User: The target is 2,4-dihydroxyhept-2-ene-1,7-dioic acid aldolase from Gammaproteobacteria.

Target sequence: MNHHVTTQIQTPDGSKYLRHLCKHFNHKVQAEWDDQQGRVFFDMGTCAFHATESMLTIECQAASDEALEVVKDIVKSHFDRFARREAVELTWGTTG

Starting antibody Fv: VH: EVQLVQSGAEVKKPGESLKISCKGSGYTFTSLPIGWVRQMPGKGLEWMGMIGPKRLYTYYSEKFKVQVTISADKSISTAYLQWSSLKASDTAMYYCARMDGPAGNAMDYWGQGTLVTVSS VL: DIVMTQTPLSLSVTPGQPASISCRSSQSVLFSNVYNYLHWYLQKPGQSPQLLIYEASNRASGVPDRFSGSGSGTDFTLKISRVEAEDVGVYYCMQTRFLPYTFGQGTKVEIK

Co-folded model of the target and the binder:
């Protein structure tokens, strides 16, 4: 439940990525969003998104470390595909 | 106009099964989760879990995970809360509520509640 | 689980006077330095709960402006600038940053 990780991506396109990710995931799972924030509810955890004009913040959470890794991998693989042309990559921080 | 209408009050004996319902109207049912809240007599509110009705994924508070099943039938815009074997301690008021993601998952619309009484 | 602690648990207020209810979370409910996932509800006698304030400070549709919310992180306050008879009931805070979502114990507000 409080296994979580947060990352921030410096980008002027945060809202674009947020909407793209949430819209894509909404075909498969429950997702809800507007131009500035969103949430996605996966089987094994959830992610929250917040976009400003210069930053995209992503926070994922799950009931176990194993489930959290699955959520992290899903989000990273999809973000990196969407951001390939802009040479932007999601990097999850290290746990302490 | 958003409405959540719950099934009527139930009087049951320990060991019996029960499935109560929550029907949503006035919005696209699959667009937002439905949460369930328990209120035991004279007590406060407890969040039990929620269901994302598009893919029917559920999240439970650990306290309730083995006690109840949350489900939905999106073809009739209805969420369910279900017990396979009721206990006297399940006597409570049960609310469903819509969880509004753009409002931080605040519960913006609530059903009228279903009183479940389990006599030992 | 995040524990939400409300104070006071009971409040008796002279009509027309202000009231203030505190809610403290055991962990920060502030997401991305902007969104406090803390909400306030009122349950009037015999009724379902109703949303008053979402994300700490935003009034829900139809909620009078005598209700206001403030705070950030772990400490939050609901204020009623002038209590009216229709404001009687139990007030709950709720956090939605981390699963499972949790409510405070409730604050009963009475007129007298």
């Amino acid at each position: 439940m409080n296994h979580h990780v947060t990352t921030q991506i410096q980008t002027p396109d945060g809202s674009k990525y947020l909407r793209h990710l949430c819209k894509h995931f909404n075909h498969k799972v429950q997702a809800e969003w507007d131009d500035q924030q969103g949430r996605v509810f996966f089987d094994m955890g959830t992610c929250a998104f917040h976009a400003t004009e210069s930053m995209l913040t992503i926070e994922c959470q799950a009931a176990s470390d194993e489930a959290l890794e699955v959520v992290k991998d899903i989000v990273k693989s999809h973000f990196d595909r969407f951001a390939r042309r802009e040479a932007v990559e999601l990097t999850w921080g290290t746990t302490g | 106009e958003v409405q959540l209408v719950q099934s009527g009050a139930e009087v049951k004996k320990p060991g019996e099964s029960l499935k109560i319902s929550c029907k949503g109207s006035g919005y696209t049912f699959t667009s937002l989760p439905i949460g369930w809240v328990r209120q035991m007599p004279g007590k406060g509110l407890e969040w039990m879990g929620m269901i994302g009705p598009k893919r029917l994924y559920t999240y439970y508070s650990e306290k309730f995970k083995v006690q109840v099943t949350i489900s939905a039938d999106k073809s009739i815009s209805t969420a369910y809360l279900q017990w396979s074997s009721l206990k006297a301690s399940d006597t409570a008021m049960y609310y469903c509520a819509r969880m509004d993601g753009p409002a931080g998952n605040a519960m913006d619309y609530w059903g009228q509640g279903t009183l479940v009484t389990v006599s030992s | 689980d995040i524990v939400m602690t409300q104070t006071p648990l009971s409040l008796s207020v002279t009509p027309g006077q202000p009231a203030s209810i505190s809610c403290r979370s055991s962990q920060s409910v502030l997401f991305s330095n902007v969104y406090n996932y803390l909400h306030w509800y009122l349950q009037k006698p015999g009724q379902s709960p109703q949303l008053l304030i979402y994300e700490a400070s935003n009034r829900a549709s139809g909620v009078p402006d005598r209700f206001s919310g403030s705070g950030s992180g772990t400490d939050f306050t609901l204020k009623i600038s002038r209590v009216e008879a229709e404001d009687v009931g139990v007030y709950y805070c709720m956090q939605t940053r981390f699963l499972p979502y949790t409510f405070g114990q409730g604050t009963k507000v009475e007129i007298k």

Model: Every structure and outcome here is a computed prediction, with nothing measured in a lab.

User: Number each chain sequentially, with H: for heavy, L: for light and no prefix for the target. Suppose L:L99H is introduced. What happens to binding?

Model: It is predicted to weaken. In CDR-L3, the backbone of L:L99 hydrogen-bonds to Q61. The mutant cannot be placed reliably on the target, so contacts offer no explanation. The start remains the running best.

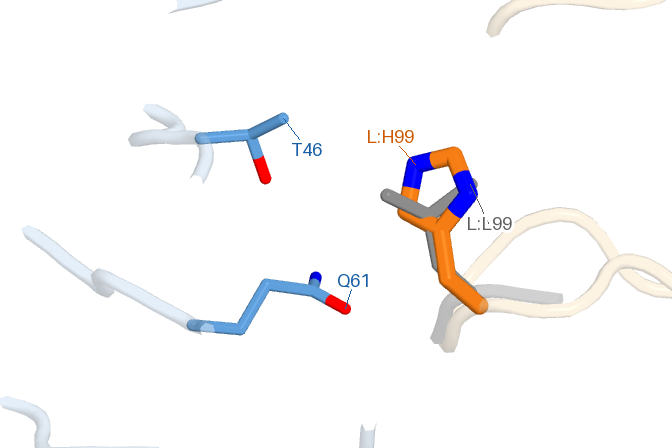
L:L99H is overlaid on the earlier pose near T46 and Q61, with the old side chain gray, the new one orange and target residues blue. These views use one predicted model apiece and draw its polar contacts as dashes; the discussion ignores those that don't recur across predictions.

User: Quick check on H:G101F+H:N105W: gain, loss, or wash?

Model: A large predicted gain. In CDR-H3, H:G101 offers only a backbone hydrogen bond to E32, whereas H:F101 lies against E32, W33, D34 and Q37. H:W105 keeps the asparagine's contact with R39 and adds a hydrogen bond to E32. The rings plausibly cover this strand surface well enough to outweigh lost CDR-H1 contacts with Q30 and E32, though their shares are not separated here. This mutant becomes the running best.

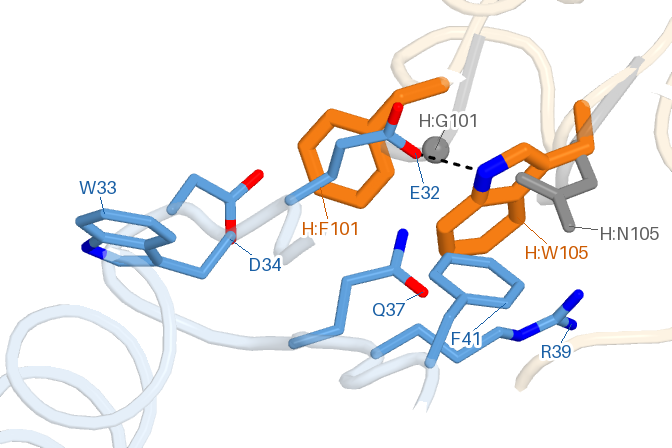
H:G101F+H:N105W is shown with E32, W33, D34, Q37, R39 and F41.

User: Any binding penalty from H:P53L?

Model: None; it's a predicted bonus. Both residues only graze Q30 from CDR-H2, but neighboring H:K54 now rests against Q30 and hydrogen-bonds to it and to the A31 backbone. Removing the rigid proline may let the loop settle closer. H:P53L joins the running best.

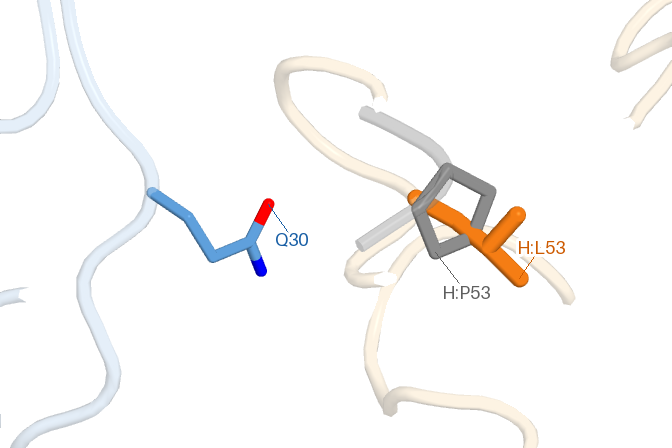
H:P53L is shown with Q30.

User: Does L:F98Y strengthen the binder's hold?

Model: No, predicted binding stays roughly where it is. Either ring in CDR-L3 contacts H4 and Q61. Tyrosine adds packing and a hydrogen bond with E59, perhaps only repaying the cost of taking those polar groups out of water. The running best keeps L:F98.

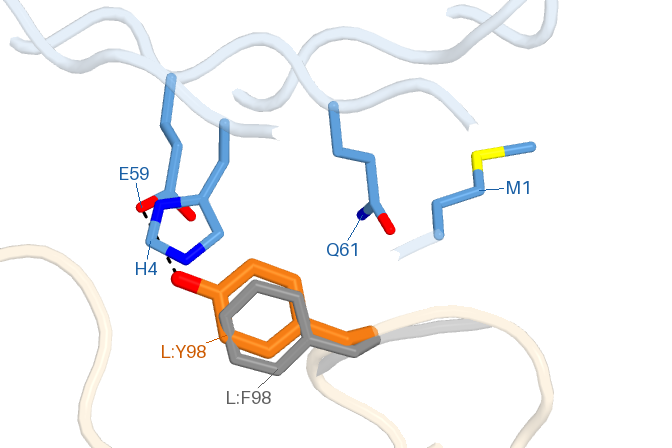
L:F98Y is shown with M1, H4, E59 and Q61.

User: Suppose L:F31W+L:Y35R goes in. How does binding respond?

Model: It is expected to weaken sharply. In CDR-L1, L:F31 covers A48, F49, H50 and E59, and tryptophan also reaches T57 and I58. L:R35 retains the tyrosine's contacts with Q37 and H50 and adds a hydrogen bond to Q37. Although H:P33 leaves E32, the mostly richer contacts don't explain the drop, and neither mutation can be blamed alone. Both are discarded.

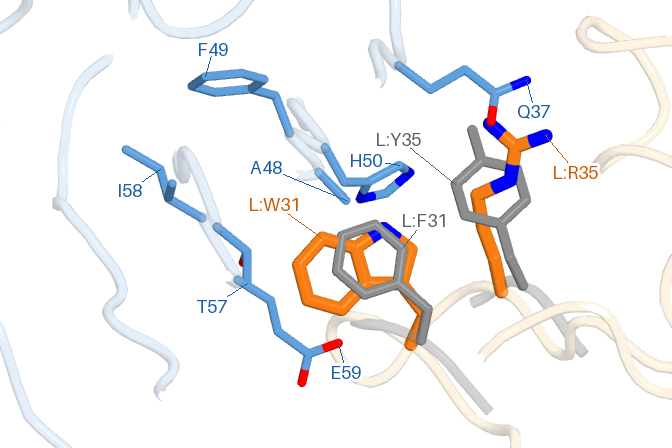
L:F31W+L:Y35R is shown with Q37, A48, F49, H50, T57, I58 and E59.

User: Is L:T96Q a gain, a loss, or a wash?

Model: A predicted loss. This CDR-L3 position hydrogen-bonds to R39 through its backbone either way, so the contacts reveal no cause. A longer side chain may fit less comfortably. L:T96 stays.

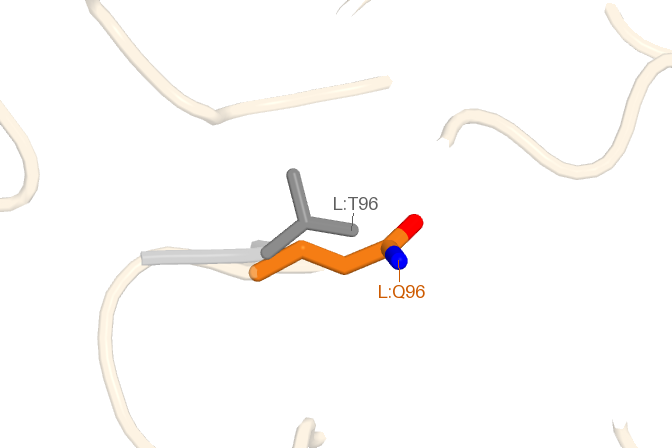
L:T96Q is shown with no target residue near enough to draw.

User: Any penalty from L:Y35N+L:Y37G?

Model: Yes, a heavy one in the prediction. L:Y35 leans on Q37 and H50, which the shorter asparagine hardly reaches, and glycine removes the hydrogen bond from L:Y37 to Q37. L:V34 also loses H50. Stripping both rings probably leaves CDR-L1 too little surface against this patch. The running best keeps both tyrosines.

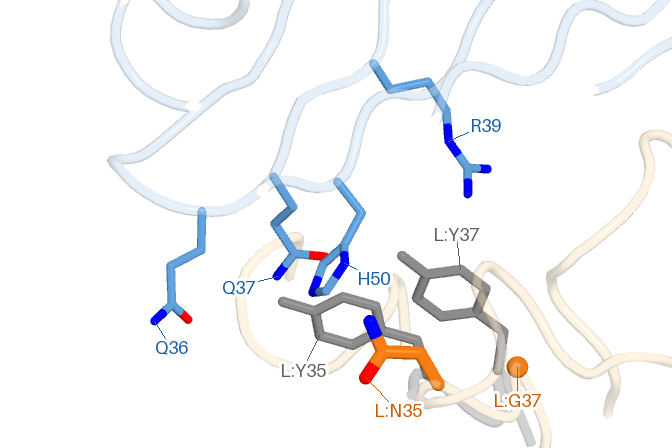
L:Y35N+L:Y37G is shown with Q36, Q37, R39 and H50.

User: Does H:F101L tighten the grip on the target?

Model: No, modelled binding gets weaker. Leucine still meets E32, W33 and Q37 but loses D34. Both side chains are hydrophobic, which suggests that the ring's reach and flat face matter. H:F101 stays.

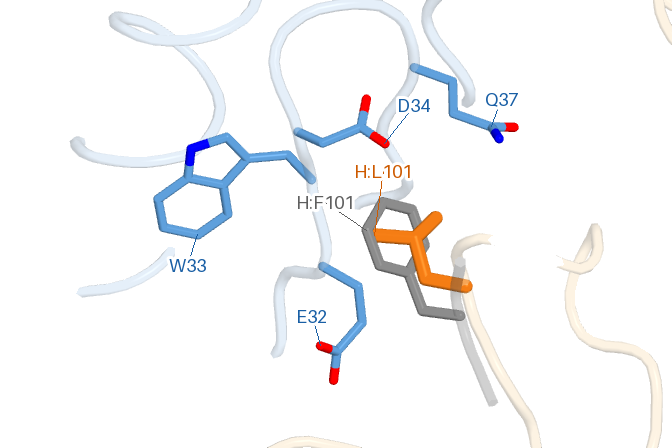
H:F101L is shown with E32, W33, D34 and Q37.

User: Suppose it is H:F101I instead. What then?

Model: Predicted binding falls steeply. Isoleucine keeps E32 and W33 but loses both D34 and Q37. Branching close to the backbone, it seems to span even less of the patch than leucine. The running best is unchanged.

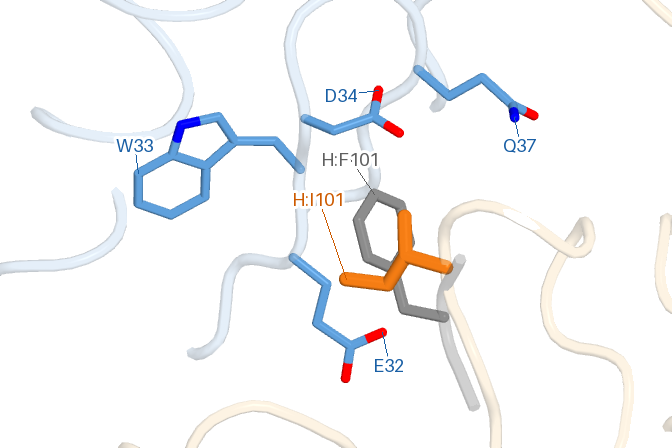
H:F101I is shown with E32, W33, D34 and Q37.

User: Quick check on H:R55G: gain, loss, or wash?

Model: A computed gain. In CDR-H2, H:R55 hydrogen-bonds to the N26 and H27 backbones and lies along K28, V29 and Q30, which glycine merely brushes. In exchange, CDR-H1 regains its starting contacts: the H:S31 backbone bonds to Q30, H:L32 meets E32, and H:P33 shifts from E32 to Q30. The bulky arginine may hinder that seating despite its own contacts. H:R55G enters the running best.

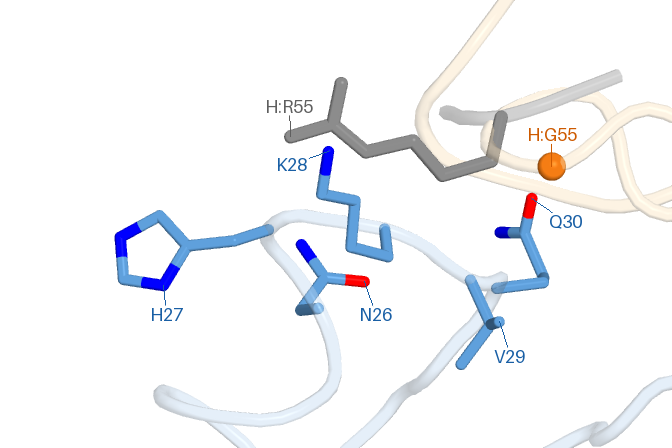
H:R55G is shown with N26, H27, K28, V29 and Q30.

User: Any binding penalty from H:F101V+L:S32H?

Model: Yes, a large predicted penalty. The mutations remove the ring spanning E32, W33, D34 and Q37, plus the small CDR-L1 serine that hydrogen-bonds to H50 and T57. The mutant's placement is too uncertain to read new contacts. A cost from valine would fit the leucine and isoleucine results, but histidine's share is unknown. Neither is kept.

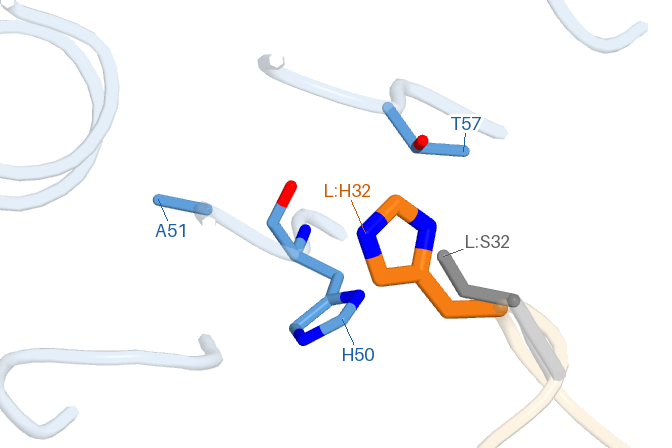
L:S32H is overlaid on the earlier pose near H50, A51 and T57.

User: Does L:F98Y strengthen binding in the current running best?

Model: No, the prediction again hardly moves. L:F98 now touches H4 and E59; tyrosine adds contact with Q61 and a hydrogen bond to E59. The hydroxyl appears tolerated but unneeded in both backgrounds, and phenylalanine stays.

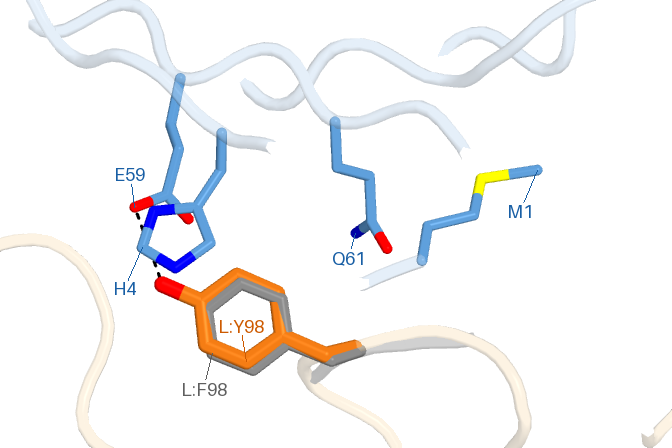
L:F98Y is shown with M1, H4, E59 and Q61.

User: Suppose L:T96R is introduced. What happens?

Model: Binding is predicted to weaken greatly. The backbone hydrogen bond to R39 disappears, a positive charge arrives beside R39, and L:Y101 loses its own bond to that residue. Given the glutamine result, length may be one problem, with repulsion adding another. The running best keeps threonine.

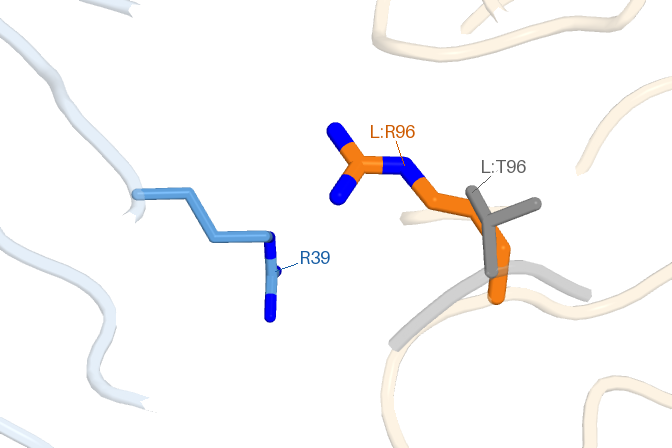
L:T96R is shown with R39.

User: Gain, loss, or wash for H:L32T?

Model: A predicted wash. In CDR-H1, leucine sits against E32, while threonine only skims Q30 and E32. Elsewhere, H:Y57 picks up F42. The leucine contact seems either minor or offset, and the mutation is not carried forward.

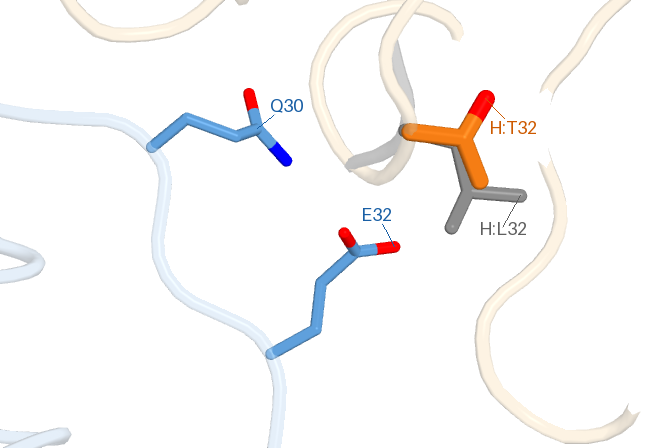
H:L32T is shown with Q30 and E32.

User: Any penalty from H:Y57R+H:Y59N?

Model: Yes, a severe one is predicted. In CDR-H2, H:Y57 rests on V29 and D43; arginine leaves D43 and bonds to the backbones of N26, H27 and K28. H:Y59 contacts M1 and F41 and bonds to the F41 and F42 backbones, whereas asparagine keeps only the F41 packing. The CDR-H1 contacts restored by H:R55G vanish too. An arginine near this helix may again disturb the seating, but its effect cannot be separated from losing H:Y59. Both tyrosines stay.

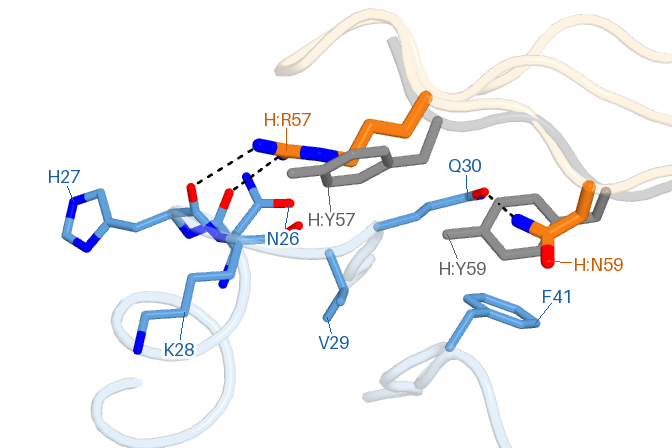
H:Y57R+H:Y59N is shown with N26, H27, K28, V29, Q30 and F41, with the old binder overlaid on the new pose.

User: Which design comes out best overall?

Model: The one carrying H:P53L+H:R55G+H:G101F+H:N105W, with its light chain unchanged. It is predicted to bind far better than the start, through a confidently modelled interface.

Final sequence: VH: EVQLVQSGAEVKKPGESLKISCKGSGYTFTSLPIGWVRQMPGKGLEWMGMIGLKGLYTYYSEKFKVQVTISADKSISTAYLQWSSLKASDTAMYYCARMDFPAGWAMDYWGQGTLVTVSS VL: DIVMTQTPLSLSVTPGQPASISCRSSQSVLFSNVYNYLHWYLQKPGQSPQLLIYEASNRASGVPDRFSGSGSGTDFTLKISRVEAEDVGVYYCMQTRFLPYTFGQGTKVEIK

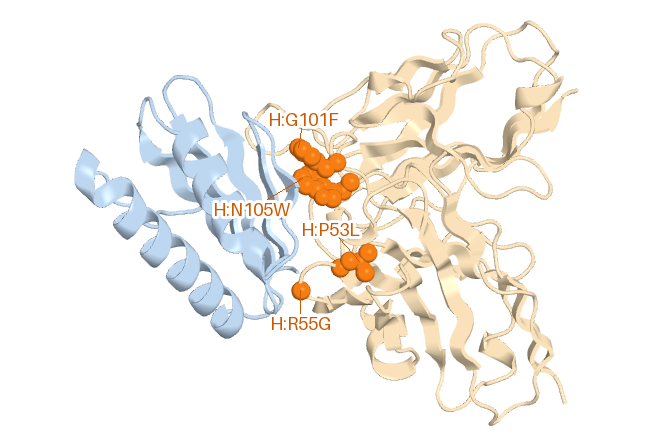
The whole final complex shows the target in pale blue, the binder in pale orange and side chains that differ from the start as orange spheres.

User: What does this target want from a binder?

Model: The predictions favor aromatic side chains across its strands. The clearest case is H:F101 over E32, W33, D34 and Q37, where smaller aliphatic residues fall short. With support only from paired mutations, they also favor H:W105 by E32, R39 and F41, tyrosines at H:57 and H:59 toward V29 and F41 through D43, and L:F31, L:S32, L:Y35 and L:Y37 around H50 and Q37.

Elsewhere, they prefer leucine to proline at H:53, glycine to arginine at H:55, leucine to histidine at L:99, and a compact, neutral threonine at L:96. H:32 tolerates threonine and L:98 tolerates tyrosine. They argue against positive charge beside R39, against stripping the interface tyrosines, and against assuming that extra contacts mean a better design.